The target is a DNA transformation protein from Alphaproteobacteria.

Target sequence: MSISDADIAFAKELFAPLGGVTHRKMFGGICLYRDGDIFALVSSEGQIYLKALGNVASTMADDGSSQFHNMPYWSLPDSALDDPEAACDLARISMASLS

Starting nanobody, numbered sequentially rather than by an antibody scheme: QVQLQESGGGLVQAGGSLRLSCAASGNTSSIGIMGWYRQAPGKERELVASITRSGFAVYADSVKGRFTISRDNAKNTVYLQMNSLKPEDTAVYYCAALDRLSTGPFDIRRGEGLYWGQGTQVTVSS

Computed backbone of the complex, before any changes:
Amino acid sequence: MSISDADIAFAKELFAPLGGVTHRKMFGGICLYRDGDIFALVSSEGQIYLKALGNVASTMADDGSSQFHNMPYWSLPDSALDDPEAACDLARISMASLS
Amino acid sequence: QVQLQESGGGLVQAGGSLRLSCAASGNTSSIGIMGWYRQAPGKERELVASITRSGFAVYADSVKGRFTISRDNAKNTVYLQMNSLKPEDTAVYYCAALDRLSTGPFDIRRGEGLYWGQGTQVTVSS
């Protein structure tokens, strides 16, 4: 099953405040980039995951986020889905864990 | 513009505690992430802890379990409770904040693109 255009639009609008957000379709879902660096993915079912490592990943897991297929992507909390400021702040923190 | 003012630093014996505060003033409505950084003599500035407006907090490995970051959004103030202090914690501690409306480069880990306070000295004696 492929990600819907509505799910793509939702995810791009949610993270638009970051600036410089682009996407690529990847077999069934999308990957999201900021200024050319991948920071998130959206599954074919529309679930949003943030790329995170280290203490950010462990904190997200402790707070109840699910991991995508043993990859370094952790589900965005449901509370952030209608709060672009919270979603973008969490994305900024998770991107910082990758450098 | 945003101004950040730290307070609460000082001299403390190893094993002791201090609480740092940082108040933001000016155009604070767009401040999202706030954090604490430190710089010991001869070392690069390092991230100690950061916190979002919603309260998601992350810590450096060296302070996890001993330091707690918190914030009061109504007062635009961030706090760092420092317990079980060690001589290695001796540094100038800087408050920093990220403006959500900035579209320029930023790097929270390295502190690029942030507003900065003047710093407060923390000295931990053995």

All structures and binding effects here were computed, and would need experiments to confirm them.

## Step 1: D107R/I108F

We begin in the binder's CDR3, where D107 only grazed target S99, while I108 rested against target R92, I93 and A96. Predicted binding after D107R/I108F was far weaker than for the starting design, which remained the template for further replacements.

No reliable pose emerged. The reversed charge, the larger ring or both could have been responsible.

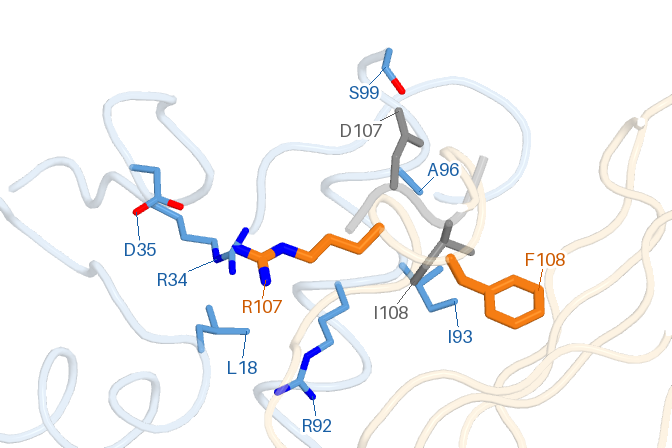
D107R/I108F laid onto the earlier pose, with old side chains gray, new ones orange, and target residues including R92, I93, A96 and S99 blue. Dashes in these pictures mark polar contacts in a single prediction; some don't hold up in repeat predictions, and the text doesn't count them.

## Step 2: I108D

Next, binder I108 alone changed, putting aspartate in place of the side chain against target R92, I93 and A96. The replacement was predicted to be highly detrimental to binding.

The complex could not be modelled with confidence. An acid might seem a good partner for target R92, but this spot probably favored a nonpolar group, since burying a charge is costly.

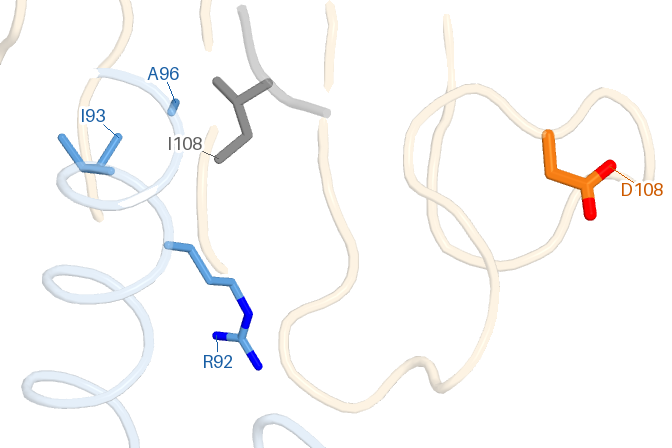
I108D laid onto the earlier pose, beside target R92, I93 and A96.

## Step 3: V58S

In the binder's CDR2, V58 lay against target N55 and V56. V58S left the predicted hold on the target far looser than the template's.

The binder's placement became uncertain. Serine is smaller and more polar than valine, so it plausibly covered this part of the target helix poorly.

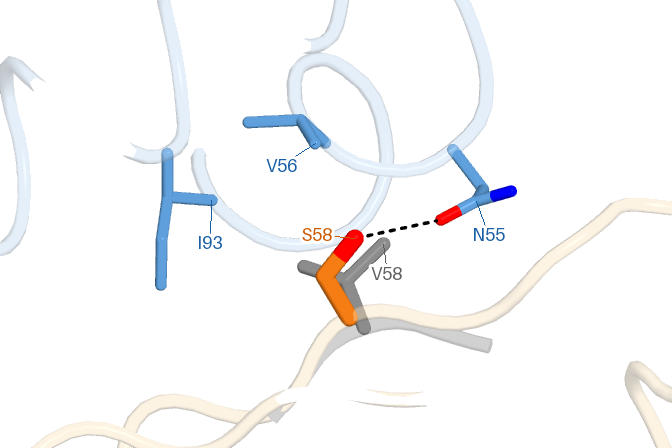
V58S with target N55, V56 and I93.

## Step 4: G32S

Binder G32, in CDR1, made only glancing contact with target D89. Computed scoring placed G32S above the template, and it was carried forward.

The new serine formed a hydrogen bond to target D89, a likely source of the gain. Meanwhile, binder R100 lost its salt bridge to that aspartate but also escaped the nearby positive charge of target R92, which may have contributed.

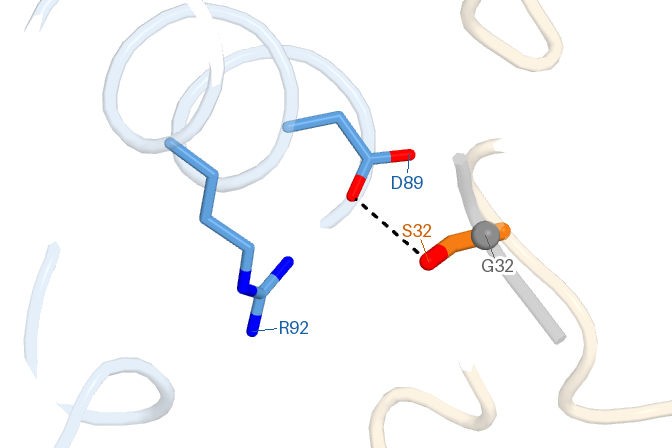
G32S with target D89 and R92.

## Step 5: R100N/F106Q

Back in CDR3, binder R100 formed a salt bridge with target E85, and binder F106 leaned on target R34 and R92. Modelled binding after R100N/F106Q was weaker, so the G32S template stayed.

The asparagine made a hydrogen bond to target R92, while the glutamine found no lasting partner. One new bond apparently did not repay the combined loss of a charge pair and aromatic packing.

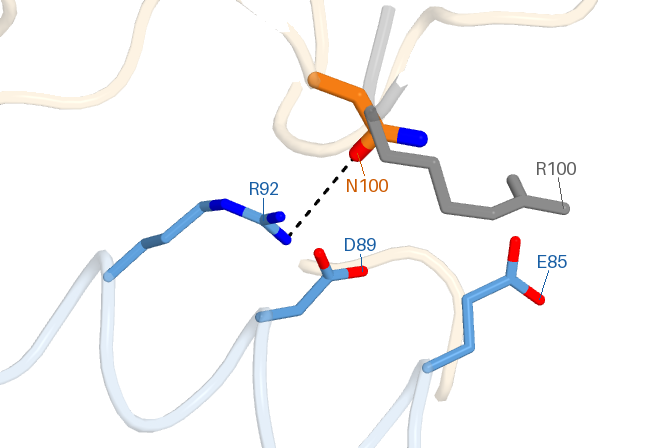
R100N with target E85, D89 and R92.

## Step 6: F56P/L98A

Binder F56, in CDR2, sat on a largely nonpolar patch of target V56, T59, M60, L90 and I93. Binder L98, in CDR3, just brushed target R92. Applied together, F56P/L98A was predicted to harm binding severely.

There was no dependable structure to inspect. Proline removes the ring and constrains the backbone, which makes it the natural suspect, though the alanine's effect was not separated.

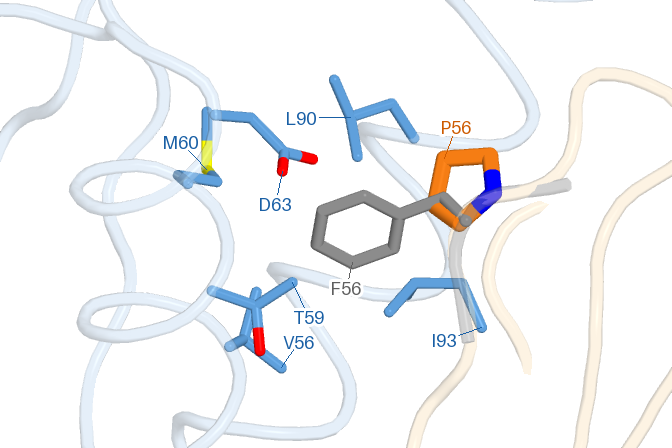
F56P laid onto the earlier pose, among target V56, T59, M60, L90 and I93.

## Step 7: S32R/F56W

This step enlarged two binder residues: S32, the hydrogen-bond partner of target D89, and F56, the ring on the nonpolar patch. S32R/F56W loosened the predicted hold relative to the template.

The arginine made a salt bridge with target D89 and touched E85, and the tryptophan gained a hydrogen bond to target D63. However, the ring lost target V56, and binder framework residue D61 lost its hydrogen bond to target N55. The new polar contacts may have come at the expense of overall fit.

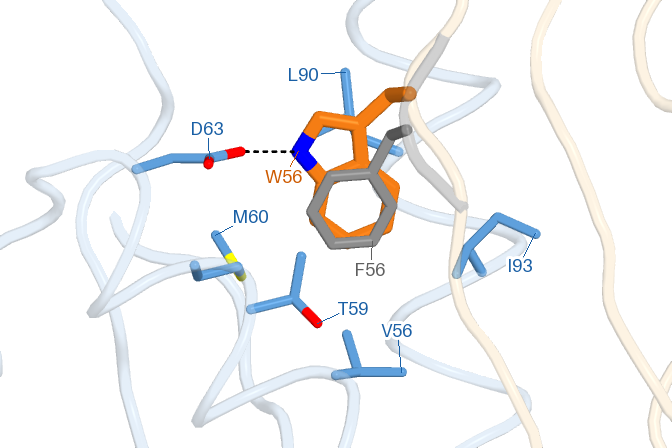
F56W among target V56, T59, M60, D63, L90 and I93.

## Step 8: T52N

Binder T52, in CDR2, was tucked against target D89 and I93. The calculation put T52N far below the template.

It yielded no trustworthy pose. Asparagine trades threonine's compact, branched shape for a longer polar amide, which may have fitted badly against the helix.

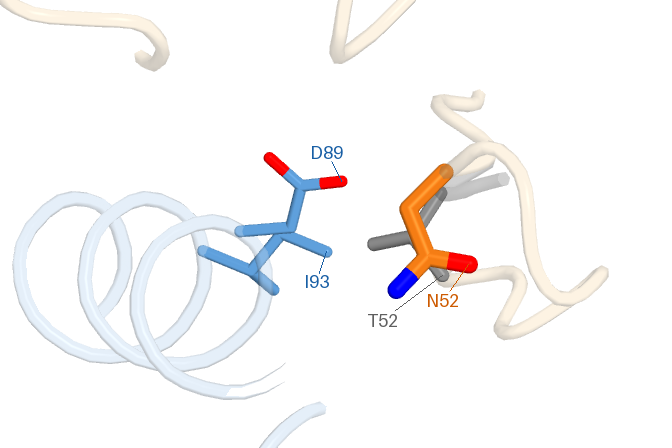
T52N with target D89 and I93.

## Step 9: T52V

At the same site against target D89 and I93, valine kept the shape of binder T52 but exchanged its hydroxyl for a methyl. Binding after T52V was predicted to be weaker.

Valine still touched both partners, yet binder I33 lost contact with target D89, and binder I108 with target R92. Taken with the asparagine result, this suggested that both shape and hydroxyl mattered.

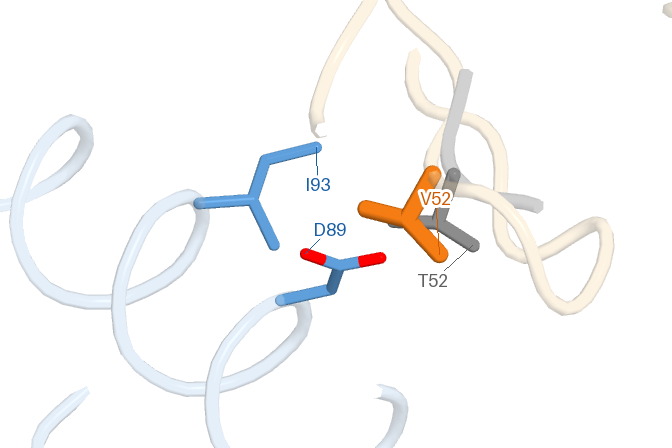
T52V with target D89 and I93.

## Step 10: Y59S

Binder Y59, in CDR2, used its backbone to hydrogen-bond with target N55. Y59S was predicted to be roughly neutral for binding, and the template kept its tyrosine.

Serine preserved that bond, although binder I108 slipped away from target R92. A backbone contact can survive a change of side chain, which probably explains the tolerance.

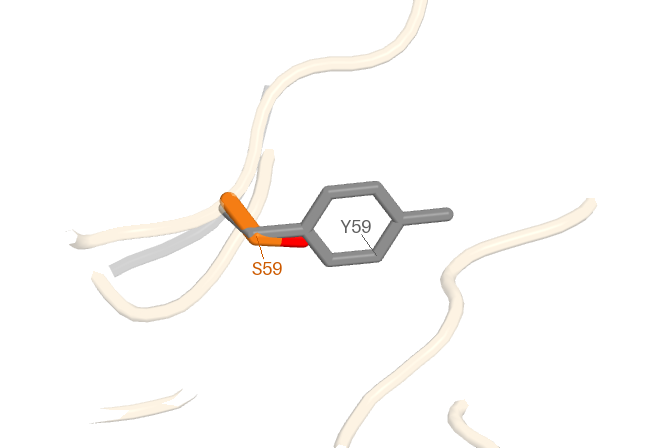
Y59S, with no target residue near enough to be drawn.

## Step 11: T52R/I108V

Here binder T52, against target D89 and I93, became arginine, while binder I108, against target R92, was shortened to valine. The pair left the modelled grip far looser than the template's.

No convincing arrangement was found. Arginine could in principle pair with target D89, but it may have been too long for this site. The shorter valine may also have cost packing.

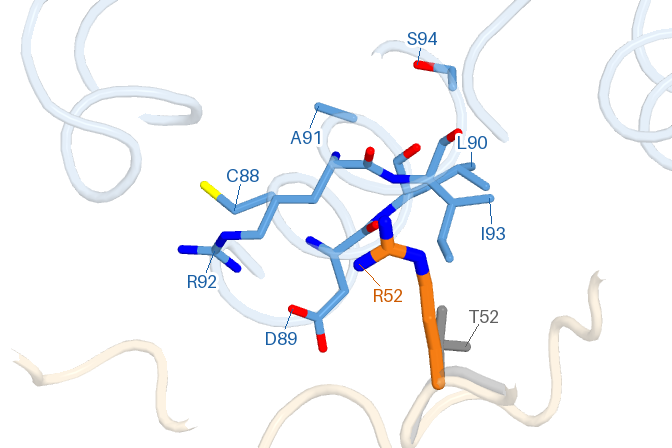
T52R laid onto the earlier pose, near target residues including D89, L90, R92 and I93.

## Step 12: T52R/V58Y

The same arginine came with a second CDR2 replacement, tyrosine for binder V58, which had contacted target N55 and V56. In the prediction, T52R/V58Y fell far below the template.

The new contacts could not be established. Two large side chains replacing compact ones at the interface suggested crowding, without showing which mattered more.

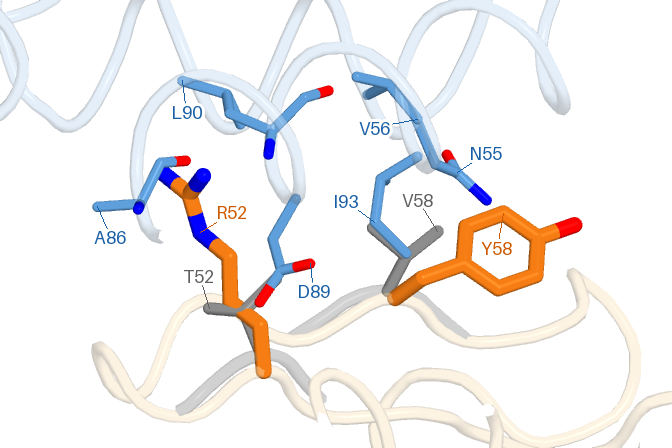
T52R/V58Y laid onto the earlier pose, near target N55, V56, D89 and I93.

## Step 13: V58Y/R100N

Tyrosine again replaced binder V58 beside target N55 and V56, now with asparagine replacing binder R100, the salt-bridge partner of target E85. Expected binding after V58Y/R100N was far weaker.

The pose was again unresolved. R100N had appeared in a milder loss in step 5, hinting that the tyrosine was poorly tolerated, though neither replacement was tried alone.

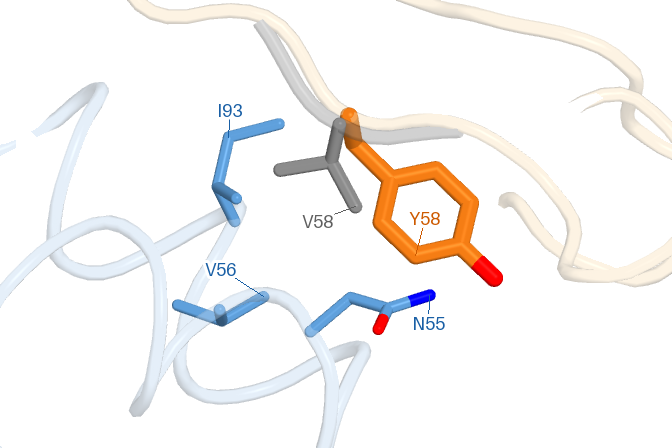
V58Y laid onto the earlier pose, near target N55, V56 and I93.

## Step 14: S32T/I33L

In CDR1, binder S32 hydrogen-bonded to target D89, and binder I33 nestled against target D89, R92 and I93. S32T/I33L was predicted to be strongly detrimental to binding.

No clear pose was available to explain why. Both replacements are chemically conservative, but each alters branching next to the backbone, so this loop may depend on precise shape.

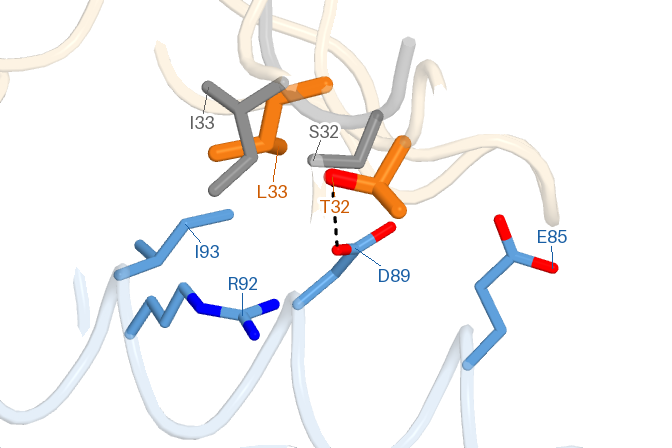
S32T/I33L with target E85, D89, R92 and I93.

## Step 15: F106Y/R109K

In CDR3, binder F106 contacted target R34 and R92, while binder R109 touched target S99 and hydrogen-bonded to its backbone. F106Y/R109K tightened the predicted hold, and both replacements joined G32S in the template.

The tyrosine kept only target R92, the lysine kept only the backbone bond, and binder S32 lost its bond to target D89. These contacts did not explain the gain, and neither replacement can be credited alone.

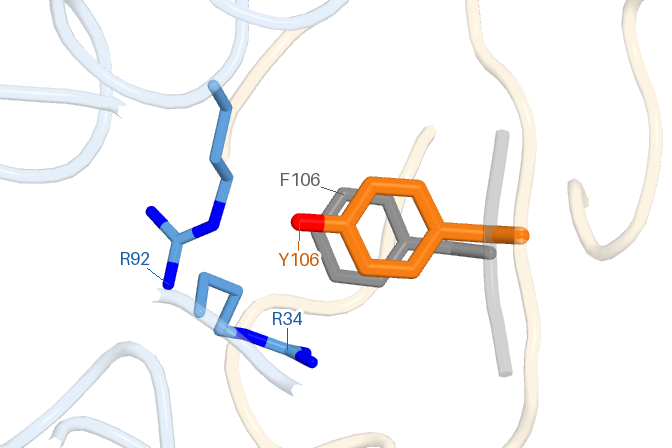
F106Y with target R34 and R92.

## Step 16: F56T

Binder F56 still covered target V56, T59, M60, L90 and I93, and this time it changed alone. Computed scoring placed F56T far below the new template.

Of that patch, threonine reached only target V56 and L90. Binder V58 shifted from target N55 toward I93 and A96, and binder S32 regained its bond to target D89. Binder R53 lost a salt bridge to target E85, and binder Y59 its bond to target N55. The ring therefore seemed both to cover the patch and to position its loop.

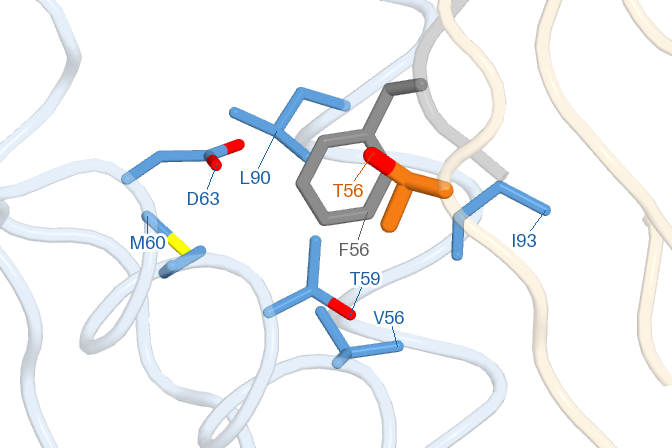
F56T among target V56, T59, M60, L90 and I93.

## Step 17: F56Q/L98R

Glutamine replaced binder F56 on the nonpolar patch, and arginine replaced binder L98, which lay at the edge of target R92. F56Q/L98R was predicted to impair binding greatly.

The binder could not be placed reliably. A polar amide on a greasy surface and a positive charge near another arginine were both plausible causes.

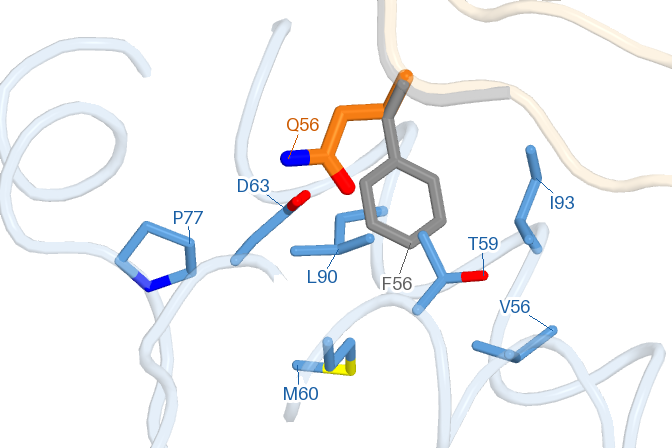
F56Q laid onto the earlier pose, among target V56, T59, M60, L90 and I93.

## Step 18: T103R

Binder T103, in CDR3, had no persistent contact with the target. T103R was predicted to benefit binding, and it entered the template.

The arginine reached target loop residues, lying against G19 and forming a salt bridge with D35, despite the like charge of target R34 nearby. Binder S32 and L98 settled against target R92, and binder R100 traded its salt bridge with target E85 for a backbone hydrogen bond to target R92. Binder I33 lost contact with target D89. The added reach probably helped, perhaps along with this rearrangement.

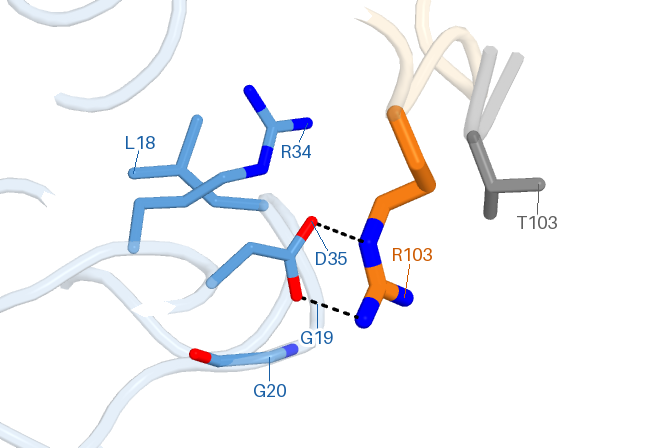
T103R, with the old binder laid onto the new pose, near target G19, R34 and D35.

## What this target wants

The best design carried G32S/T103R/F106Y/R109K. It was predicted to bind far better than the start, with a confidently modelled interface.

Final sequence: QVQLQESGGGLVQAGGSLRLSCAASGNTSSISIMGWYRQAPGKERELVASITRSGFAVYADSVKGRFTISRDNAKNTVYLQMNSLKPEDTAVYYCAALDRLSRGPYDIKRGEGLYWGQGTQVTVSS

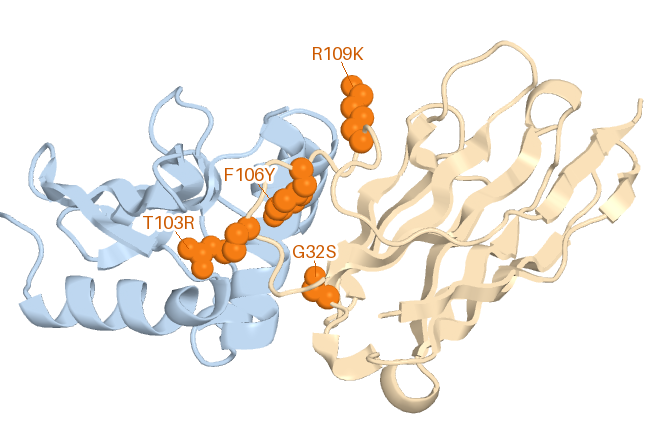
The whole final complex, with the target pale blue, the binder pale orange and the side chains of G32S/T103R/F106Y/R109K as orange spheres.

The predictions favored a closely fitted core around target I93, built from binder I33, T52, F56, V58 and I108. Among the residues tried, that meant phenylalanine at 56, a compact hydroxyl-bearing side chain at 52, and branched nonpolar ones at 58, 108 and probably 33. Around this core, binder R53 paired with target E85 and D89, while binder D61 and the backbone of Y59 bonded to target N55.

The predicted gains came at the binder's periphery: a small serine at 32, an arginine at 103 long enough to reach target D35, and tyrosine at 106 together with lysine at 109. The predictions argued against adding charge or bulk to the core, or making its nonpolar side chains polar, even where a new hydrogen bond or salt bridge looked within reach.